The surface this binder covers is mostly loop, with a few neighbouring strands, and mixes polar side chains with hydrophobic ones. It belongs to a cupin type-2 domain-containing protein from Neiella, and the binder is a nanobody. All structures and binding outcomes here are computed rather than measured.

Target sequence: MGRIFDISVKQGIAISTLFGDTEPAALPHQGWQIETHSAAGIDYALLTATESAVEFPLHADDNAWFGYVVAGAGELLLGDQNSLTESVTYQTGDVIVFQPGTFHGWKVASSETKLLFAKPT

Starting nanobody: DVQLVESGGGLVQPGGSLRLSCAASGDVFGLGIMGWYRQAPGKQRELVATIGLFGSTYYADSVKGRFTISRDNAKNTVYLQMNSLRPEDTAVYYCNAIRPRGLLDYVQYWGQGTLVTVSS

Modelled complex:
């Protein structure tokens, strides 16, 4: 797992562990887990899934999120709470930014999926 | 609030078929995942099958090829077609629905269950 380097002119360098201090939590929809972490004024979330995971249902968050596809490929689902309006493929290395209130979900198409998200605290 | 009402359970001989239905009523908007669990006497409740709004399905290994889940989104109803039934399929079958309210916030709803008995 990675480390967070908190660097400032005033306080120097502090190092903490990004993830791995707690067990990932299983989500109620099959095949998905989430791990969260907060450090240095940033909230992080790591979504992981196996190849057999069901769709991650459409949901929205009140916050904007910066996302990065650490591993995997599949479909990003866009819509409202009950209706799909569009989908696009994603792959490892893609950056995906969600504005507040944007309904989205995921379908996996690879053996391993890791989606890293971050926002200011 | 959401209510889930199962129907279609009963007594059937090995090799037979049953079709379970689960109708959701009340505040049914946003039930992103629906599915079926079962619990046999003396065992933990186990996942049987789930289906998403957009057709993604999952089946437990013990039922693959014999059971088919389907969903009518306009009626907020999920179905389980159970073919080639075996005595080990005997259980109370529970309908489940999941409403996401956020990334870490999910509400689950459960039906009261319908008994399926597979016996000679």
């Amino acid at each position: 797992m990675g480390r967070i380097f908190d660097i400032s002119v005033k306080q120097g360098i502090a190092i903490s562990t990004l993830f791995g201090d707690t067990e990932p939590a299983a989500l109620p929809h099959q095949g998905w887990q989430i791990e969260t972490h907060s450090a240095a004024g940033i909230d992080y979330a790591l979504l992981t899934a196996t190849e057999s995971a069901v769709e991650f249902p459409l949901h929205a968050d009140d916050n904007a999120w910066f996302g990065y596809v650490v591993a995997g490929a599949g479909e990003l689902l866009l819509g409202d709470q009950n209706s799909l309006t569009e989908s696009v493929t994603y792959q490892t290395g893609d950056v995906i930014v969600f504005q507040p209130g944007t309904f989205h979900g995921w379908k996996v198409a690879s053996s391993e999926t890791k989606l890293l998200f971050a926002k200011p605290t | 609030d959401v209510q889930l009402v199962e129907s279609g359970g009963g007594l059937v001989q090995p090799g037979g078929s049953l079709r379970l239905s689960c109708a959701a009523s009340g505040d049914v908007f946003g039930l992103g995942i629906m599915g079926w669990y079962r619990q046999a006497p003396g065992k933990q409740r186990e996942l049987v099958a789930t289906i998403g709004l957009f057709g993604s399905t999952y089946y437990a290994d013990s039922v693959k090829g014999r059971f088919t889940i389907s969903r009518d989104n306009a009626k907020n109803t999920v179905y389980l077609q159970m073919n080639s039934l075996r005595p080990e399929d005997t259980a109370v079958y529970y309908c489940n629905a999941i409403r996401p309210r956020g990334l870490l916030d999910y509400v689950q709803y459960w039906g009261q269950g319908t008994l399926v008995t597979v016996s000679s």

Numbering is sequential along each chain, not by an antibody scheme. Each trial makes swaps in the incumbent, the best design so far, and is judged against it.

## Trial 1

The predicted effect of P100G/Y106N on binding is a large reduction. In the starting CDR3, Pro100 rests on target Pro57 and His59, and Tyr106 covers target Leu27, Pro28 and His29. The variant cannot be placed on the target with confidence. Both swaps remove a ring and glycine loosens the backbone, so either could be responsible.

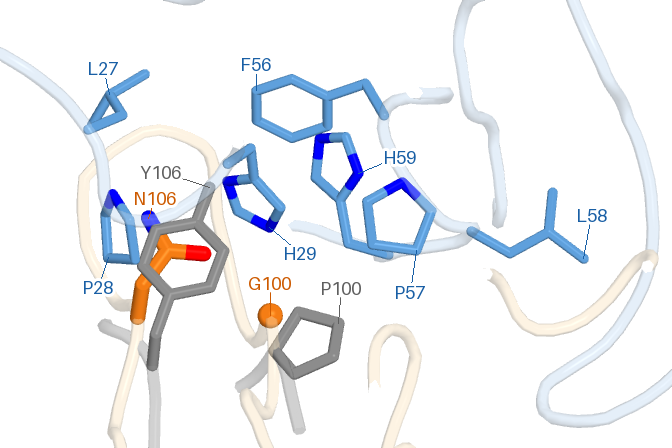
P100G/Y106N by target Leu27 to His29 and Phe56 to His59, with old side chains gray, new ones orange and target residues blue. Dashes in these pictures mark polar contacts in a single prediction; the discussion ignores those that don't recur across predictions.

## Trial 2

L53R/G102S has a favorable predicted effect on binding. In CDR2, Arg53 keeps leucine's backbone hydrogen bond to target Glu55 and its contact with target Asn82, and adds a hydrogen bond to the Asn82 backbone. Ser102, like glycine, only grazes target His59 and Ala60. A long, polar-tipped arginine plausibly suits this polar patch, though neither swap is tested alone. Both enter the incumbent.

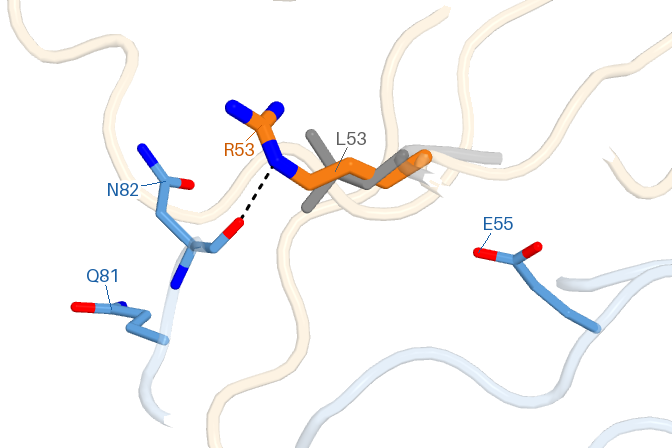
L53R near target Glu55, Gln81 and Asn82.

## Trial 3

The computed binding outcome for G30T is a large loss. Gly30, in CDR1, hydrogen-bonds through its backbone to target Asn82. Threonine loses this bond and merely brushes target Gln81, while binder Phe29 also leaves Asn82. A branched side chain probably disfavors the loop shape that glycine allows.

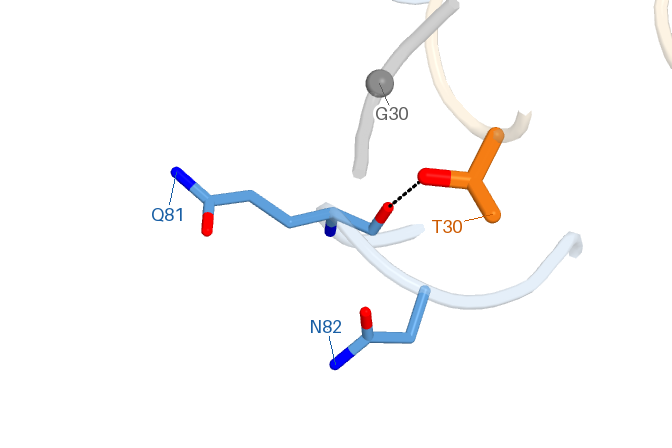
G30T beside target Gln81 and Asn82.

## Trial 4

The F29N/L31I variant shows better predicted binding. Phe29 only leans on target Asn82, whereas Asn29 hydrogen-bonds to both target Gln81 and Asn82. Binder position 31 hardly meets the target with either residue. Pairing amide with amide is the likelier explanation, but the swaps are not separated. Both carry forward.

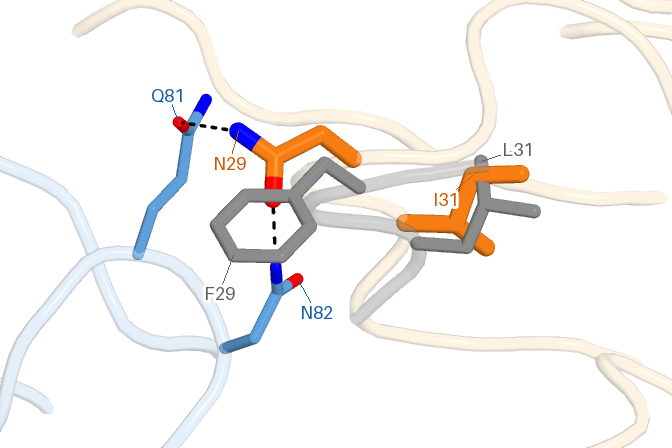
F29N/L31I beside target Gln81 and Asn82.

## Trial 5

With Y106S, modelled target engagement is reduced. The tyrosine ring spans target Leu27, Pro28 and His29, but serine scarcely reaches Pro28, and binder Ile98 loses target His29 too. This patch seems to need a broad side chain, which also fits trial 1.

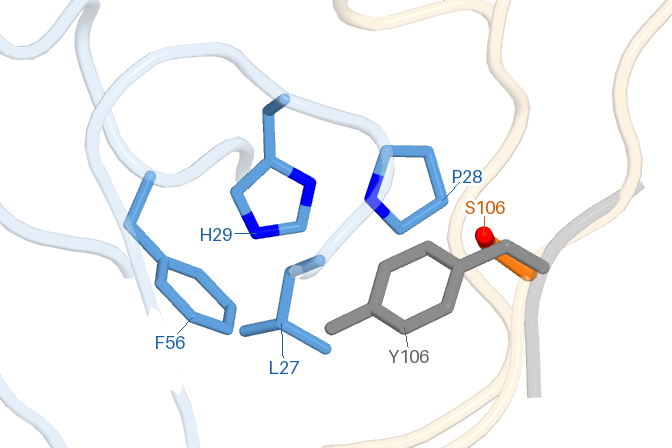
Y106S near target Leu27, Pro28, His29 and Phe56.

## Trial 6

For N29D, the predicted verdict is a roughly equivalent binder. Aspartate keeps the hydrogen bond to target Asn82 and rests against it, but drops the bond to target Gln81. Either short polar side chain appears to serve. The incumbent keeps Asn29.

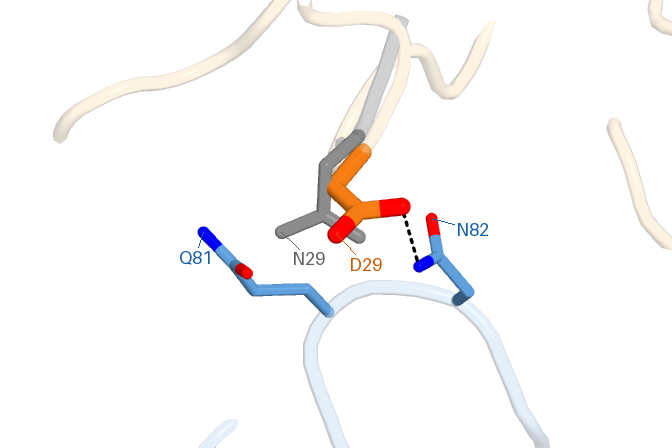
N29D next to target Gln81 and Asn82.

## Trial 7

The effect of R53Q/I98F on computed binding is a steep reduction. In the incumbent, Arg53 meets target Glu55 and Asn82, and Ile98 sits against target Pro28 and His29. The variant has no reliable placement, so there are no new contacts to read. A phenyl ring may crowd the base of CDR3, but the loss of arginine could also contribute.

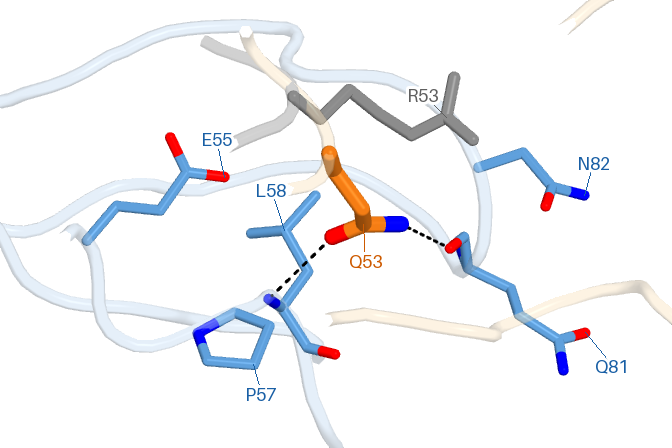
R53Q near target Glu55, Pro57, Leu58, Gln81 and Asn82.

## Trial 8

G52N is predicted to be strongly unfavorable for binding. Gly52 makes only glancing contact with target Val54 and Glu55, yet with asparagine no dependable complex emerges. Glycine may matter here because it leaves room for CDR2 to approach the target.

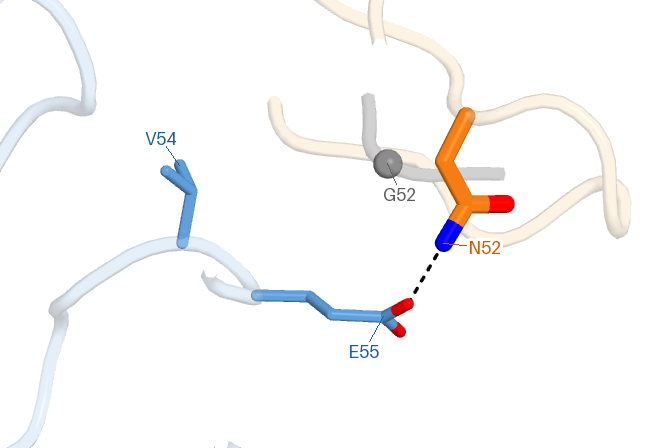
G52N by target Val54 and Glu55.

## Trial 9

The modelled outcome for I33F is a large loss of binding. Ile33, in CDR1, lies against target Val54 and Pro57, and phenylalanine extends this to target His29 and Glu55. However, binder Phe54 loses its backbone bond to target Lys107, and binder Tyr58 and Ile98 lose contacts. The ring seems to win its own contacts by displacing its neighbours.

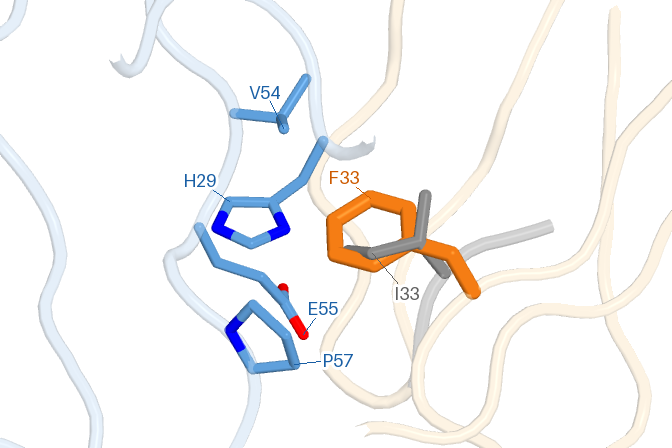
I33F among target His29, Val54, Glu55 and Pro57.

## Trial 10

The P100Q variant shows better computed binding. Glutamine retains proline's contacts with target Pro57 and His59, reaches target Phe56 and hydrogen-bonds to target His29. Further along CDR3, Ser102 now touches target Asp61 and the Leu103 backbone bonds to it, although binder Asn29 gives up its bond to target Gln81. Glutamine's slender stem and amide tip appear to suit this mix of rings and polar groups. Gln100 joins the incumbent.

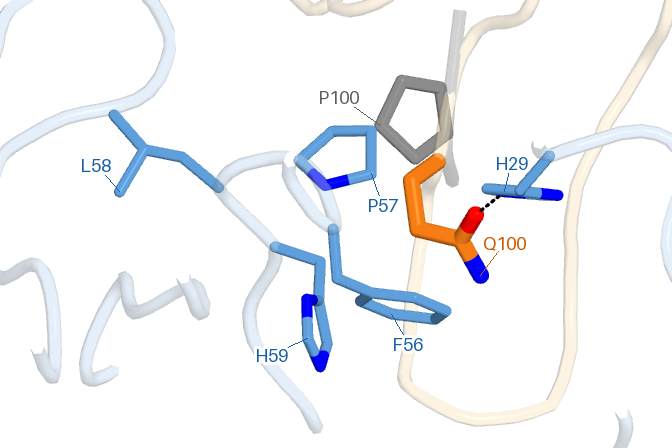
P100Q among target His29 and Phe56 to His59.

## Trial 11

With I33M/Q100I, predicted target engagement falls sharply. Met33 keeps target Pro57 but trades target His29 for Val54. Ile100 touches His29 without being able to hydrogen-bond to it, and misses target Phe56. The CDR3 contacts with target Asp61 also vanish. Losing the amide is a plausible cause, though methionine may share the blame.

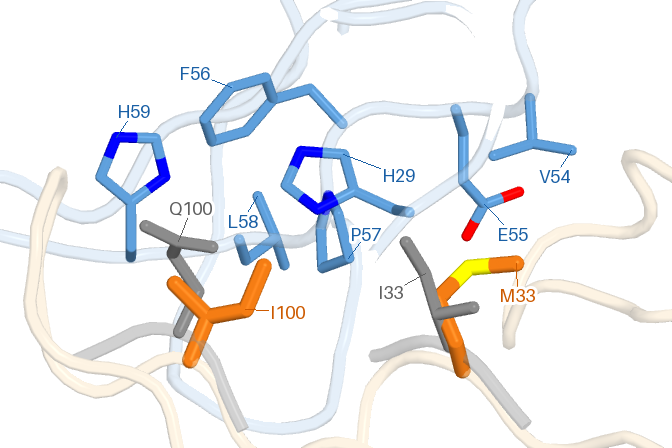
I33M/Q100I near target His29 and Val54 to His59.

## Trial 12

For I31V/Q100M, the computed verdict is an impaired binder. Val31 remains marginal to target Asn82. Met100 touches the same target residues as glutamine but lacks the hydrogen bond to His29, and binder Leu103 loses target Asp61 and Trp65. Although the swaps come together, this suggests that glutamine's polar tip matters beyond its length.

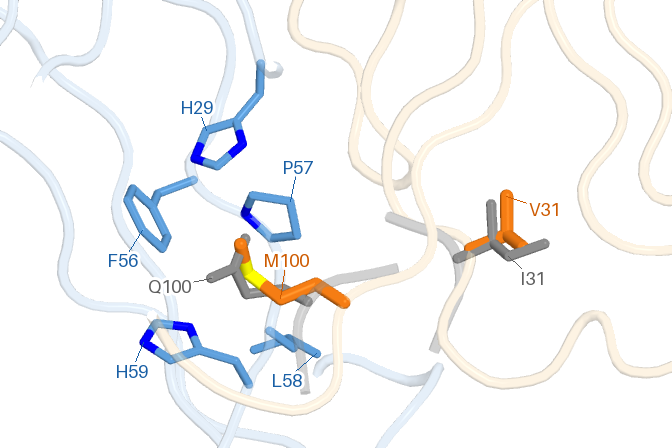
I31V/Q100M, with target His29 and Phe56 to His59.

## Trial 13

The predicted effect of S56T on binding is about neutral. Like serine, threonine in this CDR2 position touches target Val54 and hydrogen-bonds to the backbone and side chain of target Glu55. It adds contact with target Lys107 to no clear benefit, suggesting that the hydroxyl does the work. Ser56 stays.

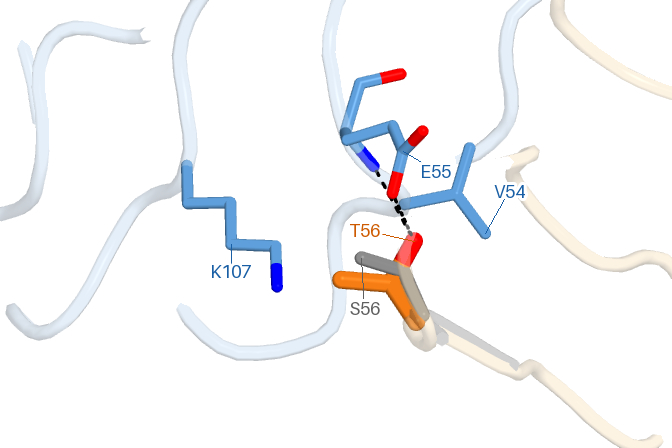
S56T beside target Val54, Glu55 and Lys107.

## Trial 14

G32D/T57L has a strongly unfavorable effect on modelled binding. Asp32 presses on target Pro57, which glycine only skims, and Leu57 loses threonine's faint contact with target Val54. The backbone bonds from binder Arg53 and Phe54 to target Glu55 break, as does that from Phe54 to target Lys107. An acid against a nonpolar ring may push the loops away, but it is not tested alone.

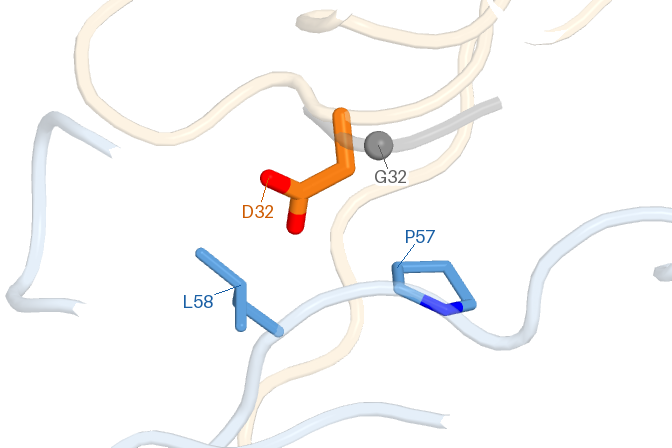
G32D near target Pro57 and Leu58.

## Trial 15

The predicted binding outcome for G52D is a heavy loss. Where glycine hardly touches target Glu55, aspartate bonds to its backbone but brings two negative charges together. Binder Phe54 loses its own backbone bond to Glu55, and binder Gly30 its bond to target Asn82. Since neutral asparagine also fares badly, crowding is the likely shared cause, with repulsion an added burden.

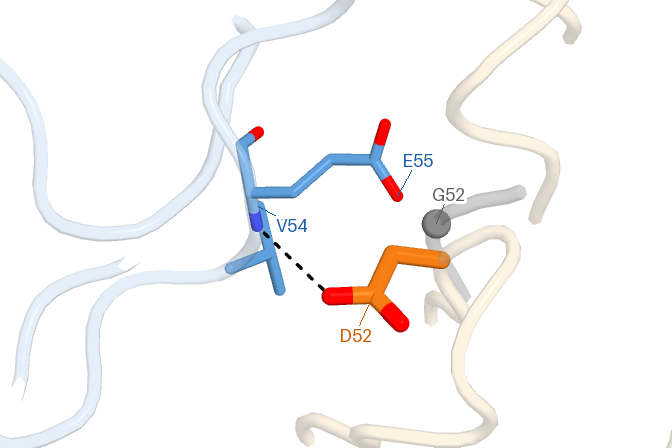
G52D against target Val54 and Glu55.

## Trial 16

The S56Y variant shows much poorer predicted binding. Tyrosine hydrogen-bonds to target Lys107 but gives up serine's bonds to target Glu55 and its contact with target Val54. Binder Phe54 also loses its backbone bond to Lys107. Unlike serine or threonine, tyrosine probably holds its hydroxyl too far out to serve Glu55.

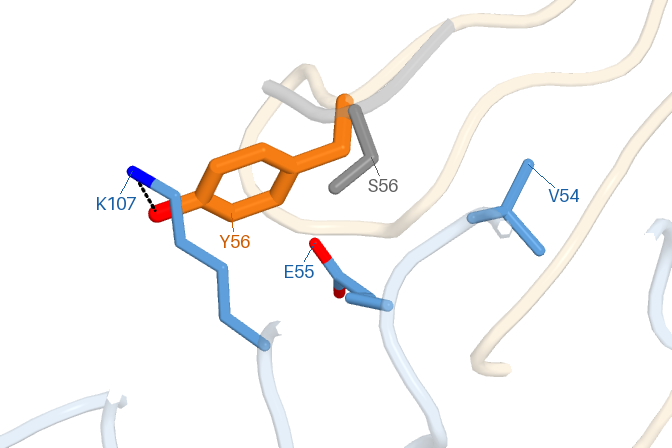
S56Y by target Val54, Glu55 and Lys107.

## Trial 17

With I33E/F54Y, computed target engagement is greatly reduced. Glu33 hydrogen-bonds to target His29 but abandons isoleucine's packing on His29 and Pro57. Tyr54 keeps most of phenylalanine's contacts, losing target Ser83 and bonding to the backbone of target Leu84. Putting a charge into a hydrophobic contact looks the more disruptive change, though the two effects cannot be separated.

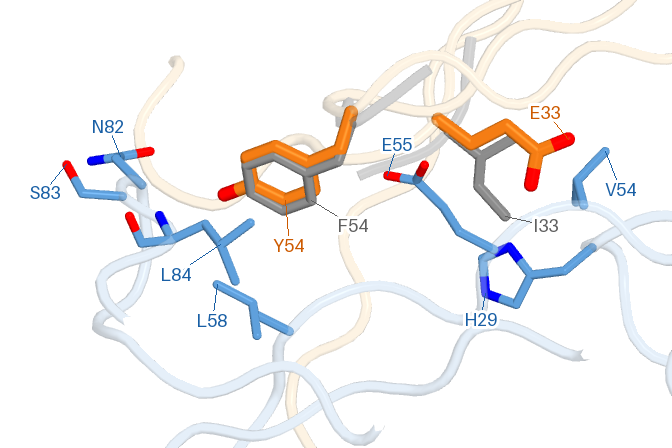
I33E/F54Y near target His29, Val54, Glu55, Leu58 and Asn82 to Leu84.

## Trial 18

For L103V/Q108P, the predicted verdict is a severely impaired binder. Leu103 reaches target Leu47, Trp65 and Phe117 and bonds through its backbone to target Asp61. The shorter valine loses all of these and meets target Ile34 and Phe56 instead. Pro108 gives up glutamine's contact with target Pro28, and binder Gln100 loses target Phe56 and His59. Either shorter reach or a backbone constrained by proline could unseat CDR3.

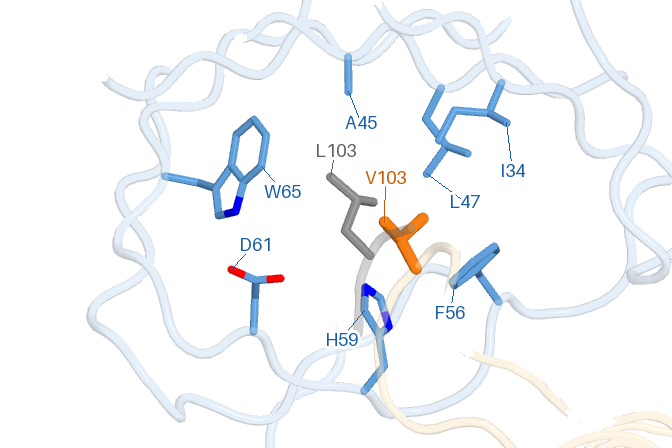
L103V among target Ile34, Ala45, Leu47, Phe56, His59, Asp61 and Trp65.

## What this target wants

The best design overall is the incumbent from trial 10, carrying F29N/L31I/L53R/P100Q/G102S. It is predicted to bind far better than the start, with a confidently modelled interface.

Final nanobody: DVQLVESGGGLVQPGGSLRLSCAASGDVNGIGIMGWYRQAPGKQRELVATIGRFGSTYYADSVKGRFTISRDNAKNTVYLQMNSLRPEDTAVYYCNAIRQRSLLDYVQYWGQGTLVTVSS

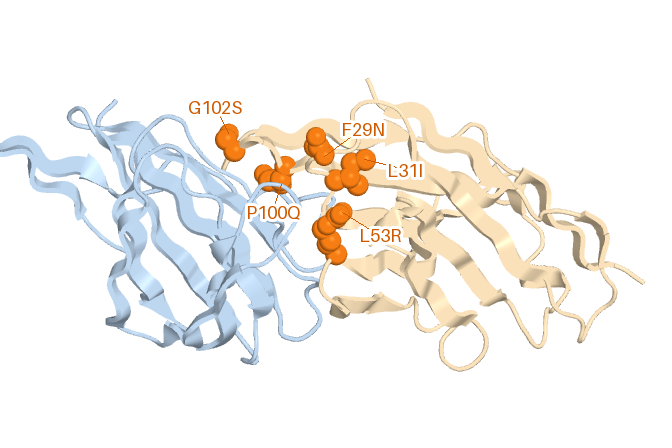
The final complex, with the target pale blue, the binder pale orange and side chains changed from the start as orange spheres.

In CDR1, the predictions favor a short polar residue at 29 and glycine at 30, facing target Gln81 and Asn82, with isoleucine at 33 against target Pro57. In CDR2, they favor glycine at 52 and a small hydroxyl side chain at 56. This appears to let the backbone of binder Arg53 and Phe54 bond to target Glu55, while the phenyl ring rests on target Leu58 and Leu84.

In CDR3, they favor glutamine at 100, bonding to target His29, and a broad ring at 106 over target Leu27 to His29. Leucine at 103 reaches the hydrophobic cluster of target Leu47, Trp65 and Phe117. Support for Arg53, Phe54 and Leu103 rests on contacts and paired swaps, so it is less certain.

The predictions argue against adding side chains at binder positions 30 and 52, placing large rings at 33 or 56, shrinking 106, and probably removing the amide at 100. New contacts tend not to pay when they cost the backbone hydrogen bonds around them.